# Designing a minibinder for ribosomal protein uS17

The target is small ribosomal subunit protein uS17 from Borreliella burgdorferi.

Target sequence: MARENKKELIGKVVSDKMSKTIVVEIVQRKMHPIYHKYLKVSKKVKAHDEKEVSKVGDKVKIIEVRPISKDKRWSLVEVLEKLK

Starting binder sequence: GEEEDGENDIVLTIEEVEDENGEEMMFRVTLRFPSGDVVTGVYSKEQSLEVVLSAFSRNGYNVSAFDREAYRKMSPSDASDMLKQFLLDVYENQ

Co-folded model of the target and the binder:
């Protein structure tokens, strides 16, 4: 019973205002080797949260799913860390 | 460890959004350079490429190596990821 690998991402919930939908921000940073300044690149994606268990500030794991809409292609797997 | 976005950092945020009719993926782009150069707006896949590369170019980065044909052929989400990775690589090596 082989199954296709799905991408998993870890990010922070930055919006929970939509019904059963959270916005998750995934951040990458690189330091310039000479200037020691950073390029910070973030992407924000929408994920489905059927049970509405996550809140702004939470660290979450999301998994790639068949698109629910043009911009909702992720689903909440679990809350890894609640905002303190 | 209290490092937030420093005034000398370049900050790029790309949010996946739908257009007003829900027919295609669009990108809400926010890009800020230490020079005070700012790009903000909601753009199509092709428009987002041009505004982001143009901003990096006028801020001193050589972006001529970006594979525009590969970008055009990718899905919007994959294309956006390719652009982000290219810029991280350019930044690290220039």
């Amino acid at each position: 019973m082989a199954r296709e690998n799905k991408k998993e991402l870890i990010g922070k919930v930055v919006s929970d205002k939509m019904s059963k939908t959270i916005v998750v921000e995934i951040v990458q940073r690189k330091m310039h080797p000479i200037y020691h300044k950073y390029l910070k690149v973030s992407k924000k994606v929408k994920a489905h949260d059927e049970k509405e268990v996550s809140k702004v500030g939470d660290k979450v794991k999301i998994i790639e799913v068949r698109p629910i809409s043009k911009d909702k292609r992720w689903s909440l797997v679990e809350v890894l860390e609640k905002l303190k | 460890g209290e490092e937030e976005d420093g005034e000398n950092d370049i900050v790029l945020t790309i949010e996946e959004v739908e257009d007003e009719n829900g027919e295609e993926m669009m990108f809400r782009v926010t890009l800020r350079f230490p020079s005070g150069d700012v790009v903000t707006g909601v753009y199509s896949k092709e428009q987002s490429l041009e505004v982001v590369l143009s901003a990096f170019s006028r801020n001193g980065y050589n972006v001529s190596a970006f594979d525009r044909e590969a970008y055009r052929k990718m899905s919007p989400s994959d294309a956006s990821d390719m652009l982000k990775q290219f810029l991280l690589d350019v930044y690290e090596n220039q």

Every structure and outcome here is a model's prediction, not an experimental measurement.

Variant 1. S77D changes a serine in the binder's third helix that has no lasting contact with the target. Predicted affinity is about the same, so the starting design remains the baseline. Asp77 forms salt bridges with target Lys7 and Lys43, but exposed charge pairs may do little more than repay the cost of displacing water.

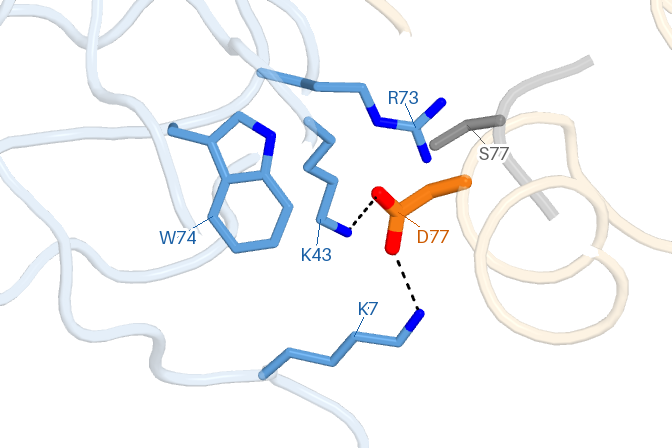
S77D beside target Lys7, Lys43, Arg73 and Trp74, with the old side chain gray, the new one orange and target residues blue. Dashes in these pictures mark polar contacts in a single prediction; only those that persist from model to model count as bonds in the text.

Variant 2. M25L replaces a methionine in the binder's second strand that grazes target Lys70, Asp71 and Arg73. Once it is introduced, the binder is predicted to bind more tightly, and this becomes the baseline. Leu25 rests against target Asp71, while binder Glu16 gains a salt bridge to target Arg73. The less flexible leucine may be easier to settle against this loop.

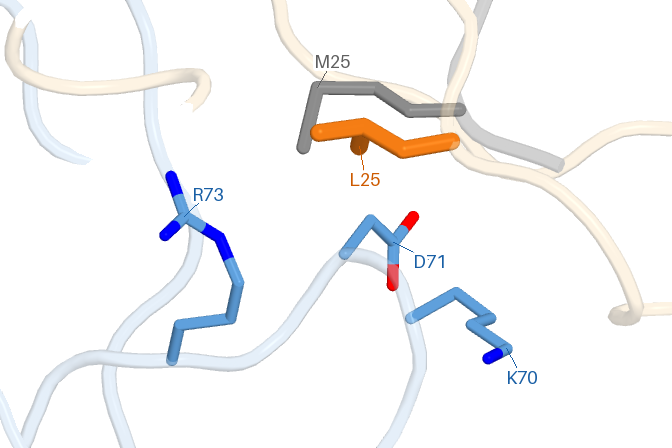
M25L with target Lys70, Asp71 and Arg73.

Variant 3. I10F alters the binder's first strand, where Ile10 lies against target Leu39 and makes backbone hydrogen bonds with Tyr38 and Lys40. Owing to this mutation, the modelled complex weakens, and Ile10 stays. Phe10 still meets target Leu39 and Lys40, but the bond to Tyr38 disappears, as does binder Leu12's contact with target Val41. The bulky ring probably disturbs the pairing between the strands.

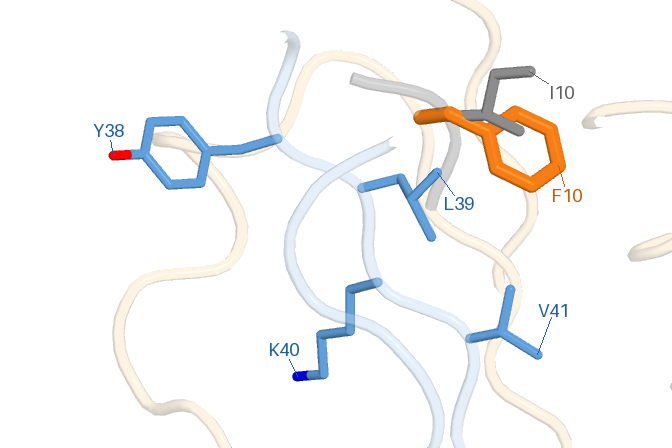
I10F with target Tyr38, Leu39, Lys40 and Val41.

Variant 4. G6D+N8D+S75D adds aspartates to the binder's loops. Of the old residues, only Asn8 has a steady partner, target Lys37. Predicted affinity improves slightly, and all three mutations carry forward. Asp6 has no regular contact, Asp8 stays against Lys37, and Asp75 pairs with target Arg73 in place of binder Glu16. Extra negative charge plausibly suits this basic surface, though no single mutation can be credited.

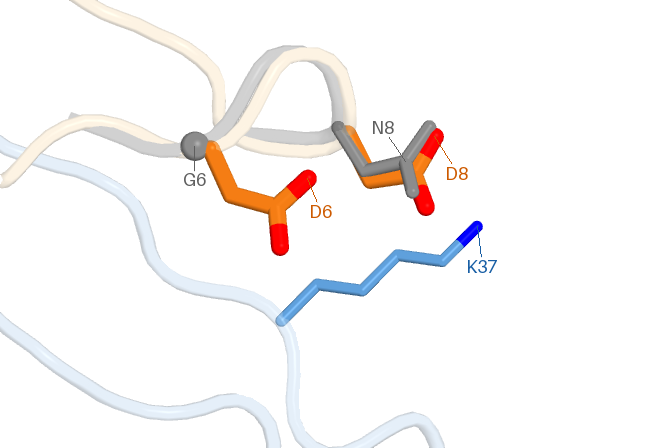
N8D and G6D with target Lys37.

Variant 5. E18D+V52I+K84M spans three parts of the binder. First-strand Glu18 hydrogen-bonds to target Ser69, Lys70 and Asp71, first-helix Val52 has no steady target contact, and third-helix Lys84 leans on target Val41 and Lys43. With these mutations, predicted binding is neither tighter nor weaker, so none is kept. Asp18 loses the Ser69 bond while Met84 adds contact with target Ser42, changes that may offset each other or simply matter little.

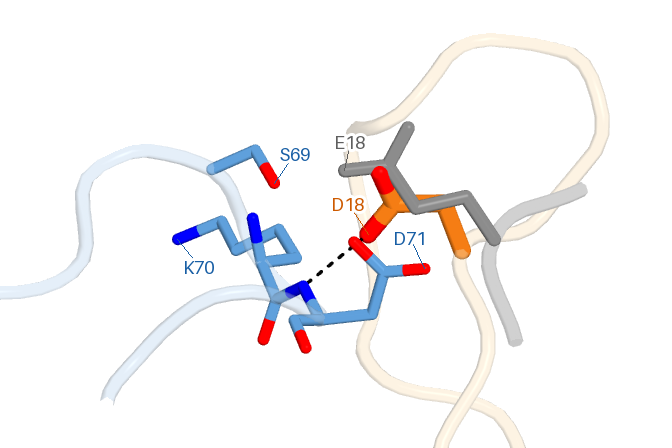
E18D with target Ser69, Lys70 and Asp71.

Variant 6. E18L+K84M again replaces binder Lys84, next to target Val41 and Lys43, and removes Glu18, whose hydrogen bonds hold it near the similarly charged target Asp71. The modelled complex strengthens slightly, and both mutations join the baseline. Leu18 sits against target Lys70 and Asp71 without those bonds, and Met84 covers target Val41 through Lys43. Each removes a charge from beside a like one, which may help, but their contributions are not separated.

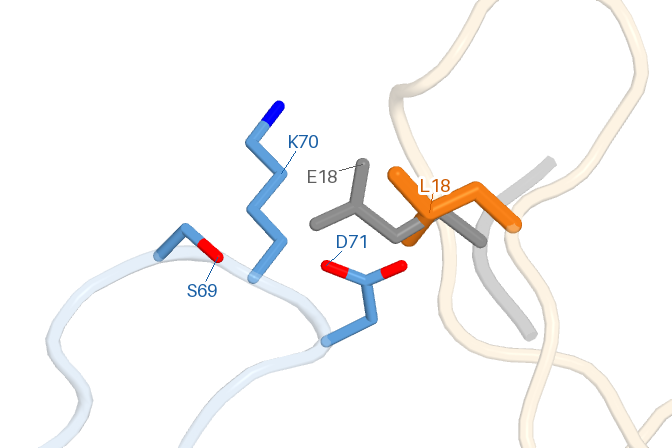
E18L with target Ser69, Lys70 and Asp71.

Variant 7. L12K+Y91T changes the binder's first strand and third helix. Leu12 pairs its backbone with target Lys40 and Ser42 and touches Val41, while Tyr91 lies across target Lys30 to His32 and Lys37 to Leu39. Predicted affinity falls sharply, and the baseline stands. The binder cannot be placed reliably, so there are no new contacts to interpret. A charge at a hydrophobic position, the loss of a broad ring, or both could be responsible.

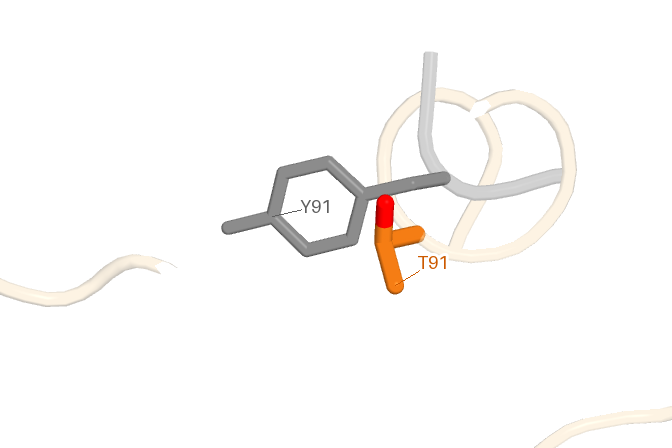
Y91T, with the old binder superimposed on the new pose.

Variant 8. Y91V+E92F changes the end of the binder's third helix. Besides its broad packing, Tyr91 hydrogen-bonds to the backbone of target Lys37, and Glu92 forms a salt bridge with target Lys30. Once both mutations are in, the binder is predicted to be weaker, and they are dropped. Val91 reaches only target Leu39. Phe92 meets target Lys30, His32 and Pro33, apparently too little to make up for what the pair loses.

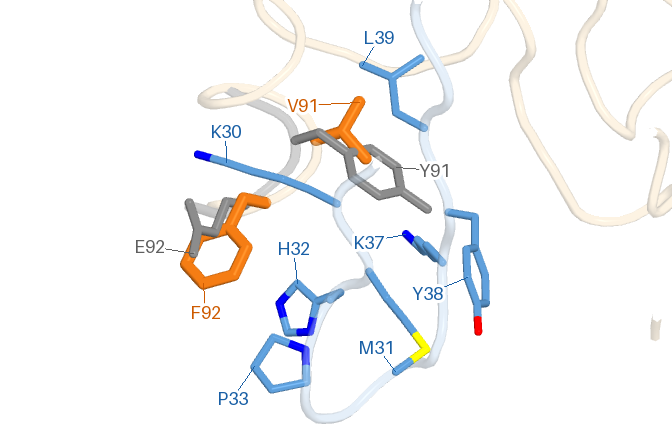
Y91V+E92F with target Lys30 to Pro33 and Lys37 to Leu39.

Variant 9. D8W puts a large aromatic group in the binder's opening loop, where Asp8 touches target Lys37. The modelled complex holds about as well as before, so Asp8 stays. Trp8 lies against target Arg29, Tyr38 and Lys40, but binder Asp9 lets go of Tyr38 and binder Asp5 loses its salt bridge to Lys40. The loop seems to exchange one set of contacts for another of similar value.

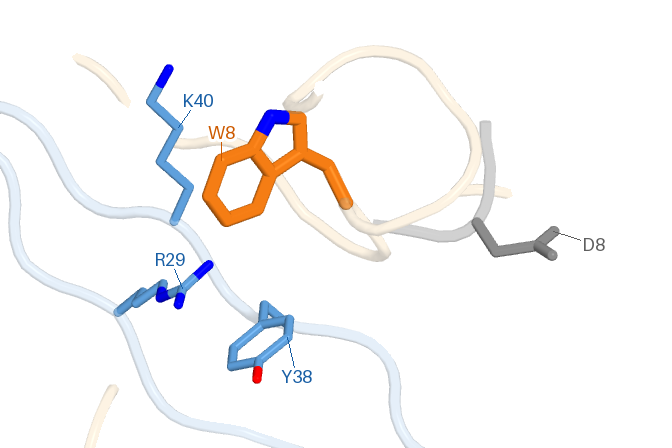
D8W with target Arg29, Tyr38 and Lys40, the old binder superimposed on the new pose.

Variant 10. Y91M changes only the binder tyrosine that spans target Lys30 to His32 and Lys37 to Leu39. Predicted affinity declines from the baseline, which keeps Tyr91. Met91 touches just Lys37 and Leu39 and lacks the hydrogen bond to the Lys37 backbone. This isolates position 91 and suggests that hydrophobicity is not enough: the ring's breadth, its hydroxyl or both appear to matter.

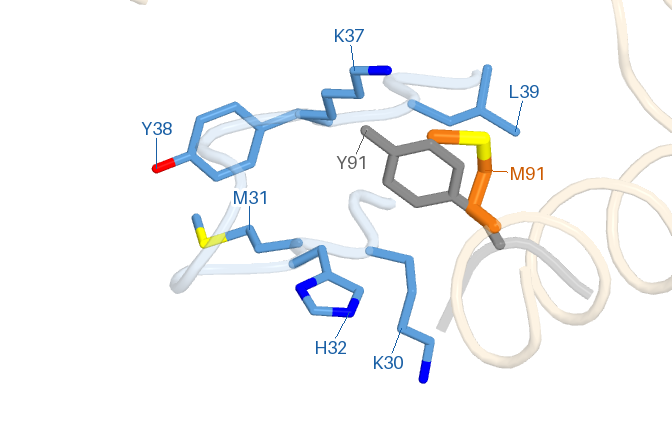
Y91M with target Lys30 to His32 and Lys37 to Leu39.

Variant 11. V11W enlarges a residue in the binder's first strand that only brushes target Lys40. With tryptophan in place, the binder is expected to be neither tighter nor weaker, and Val11 stays. Trp11 does lie against Lys40, but binder Thr13 and Met84 lose their packing with target Ser42, possibly cancelling any benefit.

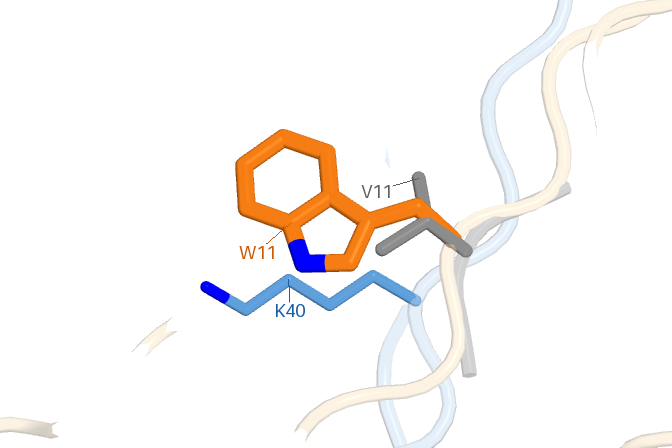
V11W with target Lys40.

Variant 12. V11Q+D81Q+L88V changes binder Val11, at the edge of target Lys40, and two third-helix residues. Asp81 forms salt bridges with target Lys7 and Lys43, and Leu88 nestles among target Gln28, Lys30, Leu39 and Val41. Together the mutations weaken the predicted complex and are set aside. Gln11 remains peripheral, Gln81 loses the salt bridges, and Val88 reaches only Lys30 and Val41. Binder Phe56 also leaves Leu39, so thinner packing and lost charge pairing are both plausible causes.

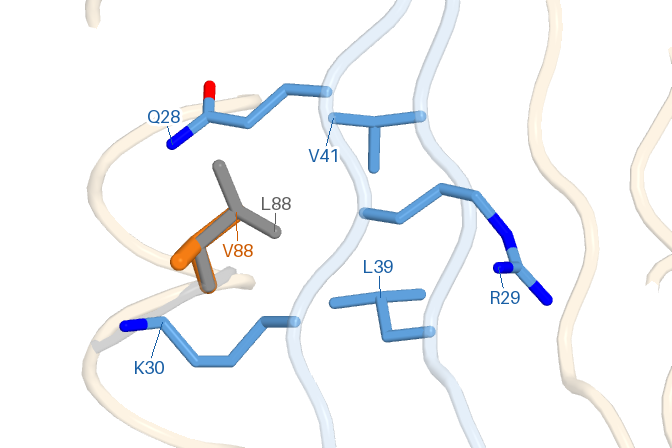
L88V with target Gln28, Arg29, Lys30, Leu39 and Val41.

Variant 13. L12N+E23Q+D81N places amides at three binder positions. Leu12 pairs with the target strand beside Val41, loop residue Glu23 bonds through its backbone to target Lys70, and Asp81 bridges target Lys7 and Lys43. Predicted affinity drops far below the baseline, and nothing is kept. No trustworthy bound arrangement emerges. As in variant 7, Leu12 has become polar, which points toward a need for hydrophobicity there, although neither variant changes it alone.

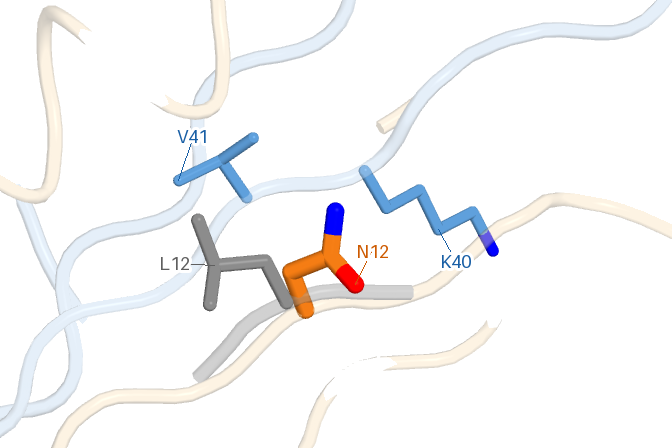
L12N with target Lys40 and Val41.

Variant 14. E16K+Q85N reverses a charge in the binder's first strand and shortens a third-helix side chain. Glu16 has a salt bridge to target Lys43, backbone pairing with Lys44 and contact with Val45, while Gln85 hydrogen-bonds to target Gln28. Once these are introduced, the binder is predicted to be much weaker, and the baseline holds. Lys16 only skims target Lys44 and Arg73, and Asn85 scarcely reaches Gln28. Repulsion from the basic surface is a likely factor, but the shorter amide may contribute.

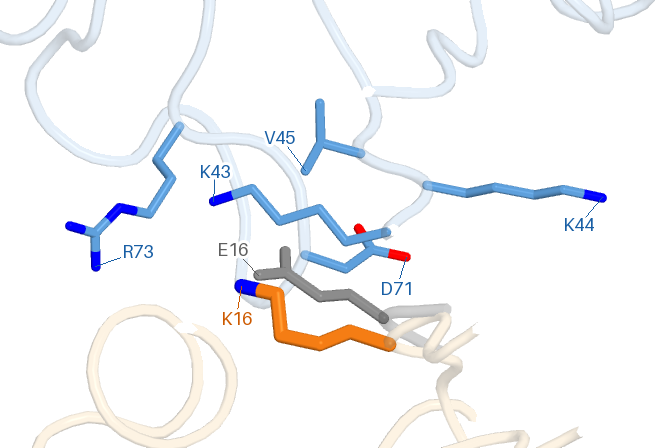
E16K with target Lys43, Lys44, Val45, Asp71 and Arg73.

Variant 15. L18E+E23R restores glutamate where binder Leu18 touches target Lys70 and Asp71, and replaces Glu23, whose backbone bonds to Lys70. The computed complex is about as strong as before, and neither mutation is adopted. Glu18 regains hydrogen bonds to the target loop, along with its closeness to negative Asp71, while Arg23 hardly meets Lys70. Any preference for leucine at position 18 therefore looks small.

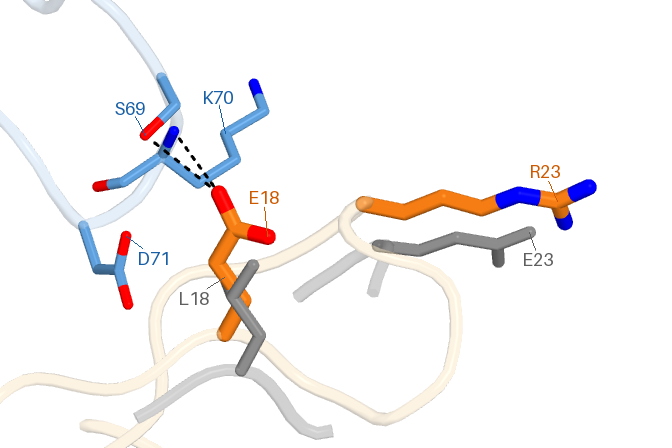
L18E+E23R with target Ser69, Lys70 and Asp71.

Variant 16. D81T+M84I+E92A runs along the binder's third helix, where Asp81 pairs with target Lys7 and Lys43, Met84 covers target Val41 through Lys43, and Glu92 pairs with target Lys30. Predicted affinity shows no real departure from the baseline, which is retained. Thr81 hydrogen-bonds to the same lysines, Ile84 keeps Val41 and Lys43, and Ala92 still touches Lys30. These salt bridges seem dispensable when other contacts remain in their place.

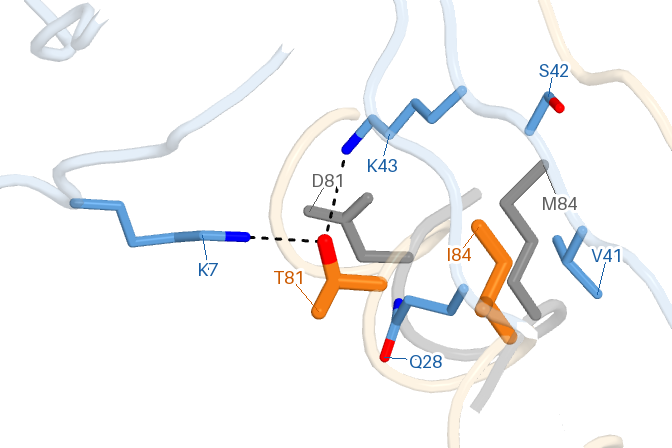
M84I and D81T with target Lys7, Gln28 and Val41 to Lys43.

Variant 17. S77E lengthens the binder's third-helix serine, which in this baseline hydrogen-bonds to target Lys43. With glutamate there, modelled binding is neither tighter nor weaker, so Ser77 stays. Glu77 keeps a backbone bond to Lys43 and reaches target Arg73 and Trp74. It also approaches negative target Glu64, and binder Asp75 loses its salt bridge to Arg73, so gains and costs may balance.

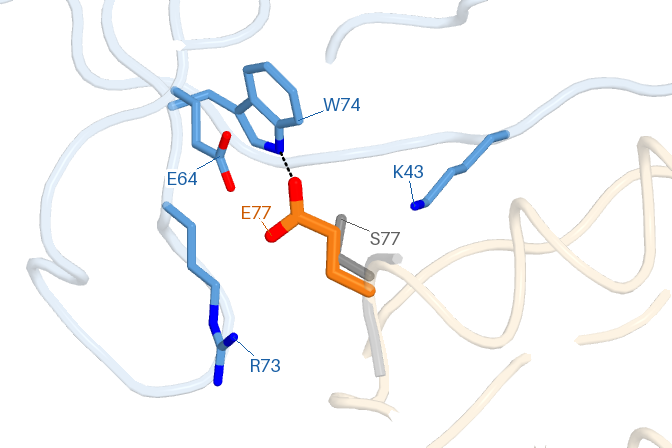
S77E with target Lys43, Glu64, Arg73 and Trp74.

Variant 18. F66M+M84L changes binder Phe66, a loop residue with no persistent target contact, and Met84, which lies over target Val41 through Lys43. The predicted complex keeps roughly its former strength, and the baseline is unchanged. Met66 finds no steady partner, and Leu84 touches only Val41, suggesting that methionine's wider reach is not essential.

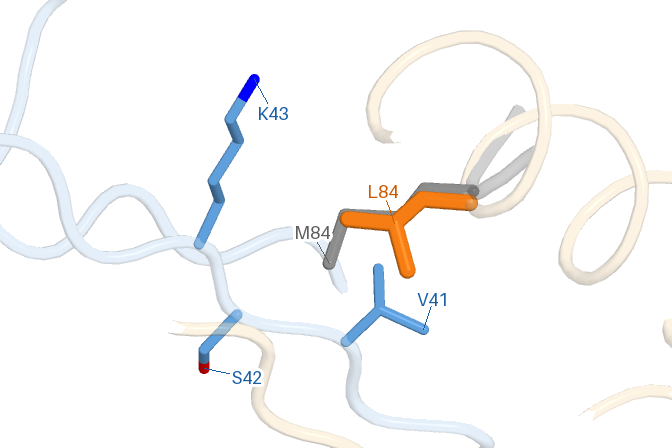
M84L with target Val41, Ser42 and Lys43.

The best design overall is variant 6, which carries G6D+N8D+E18L+M25L+S75D+K84M and is predicted to bind far better than the start.

Final binder sequence: GEEEDDEDDIVLTIEEVLDENGEELMFRVTLRFPSGDVVTGVYSKEQSLEVVLSAFSRNGYNVSAFDREAYRKMDPSDASDMLMQFLLDVYENQ

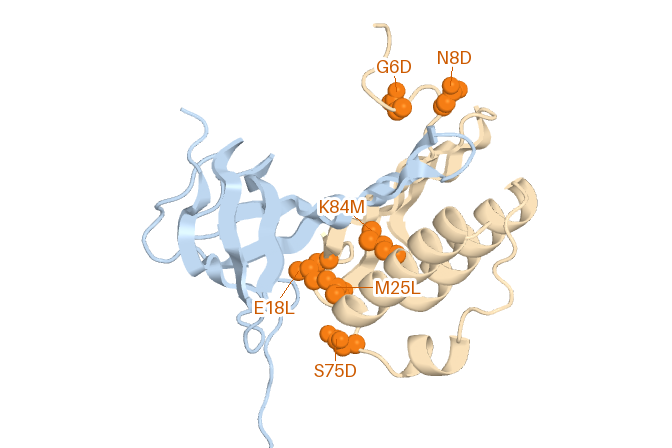
The whole final complex, with the target pale blue, the binder pale orange and side chains that differ from the start as orange spheres.

The predictions favor a binder that pairs a strand with target Tyr38 through Lys44, using the backbones of binder Ile10, Leu12, Ile14 and Glu16. Side chains matter along this strand too: position 10 prefers isoleucine to phenylalanine, and the combined mutations suggest keeping 12 hydrophobic and 16 acidic. Alongside it, the binder's third helix covers the patch around target Lys30, Leu39 and Val41. Tyrosine at 91 has the clearest support there, with leucine at 88 probably helping.

Around this core, the predictions favor leucine at binder position 25, against target Asp71, and mildly favor acidic loops. Positions 8, 11, 18, 77 and 84 tolerate some variety, and an added salt bridge or aromatic contact does not by itself raise predicted affinity. The changes to avoid are a bulky ring at 10 and a smaller, nonaromatic residue at 91, and probably also a polar residue at 12, a positive charge at 16 and a shorter side chain at 88.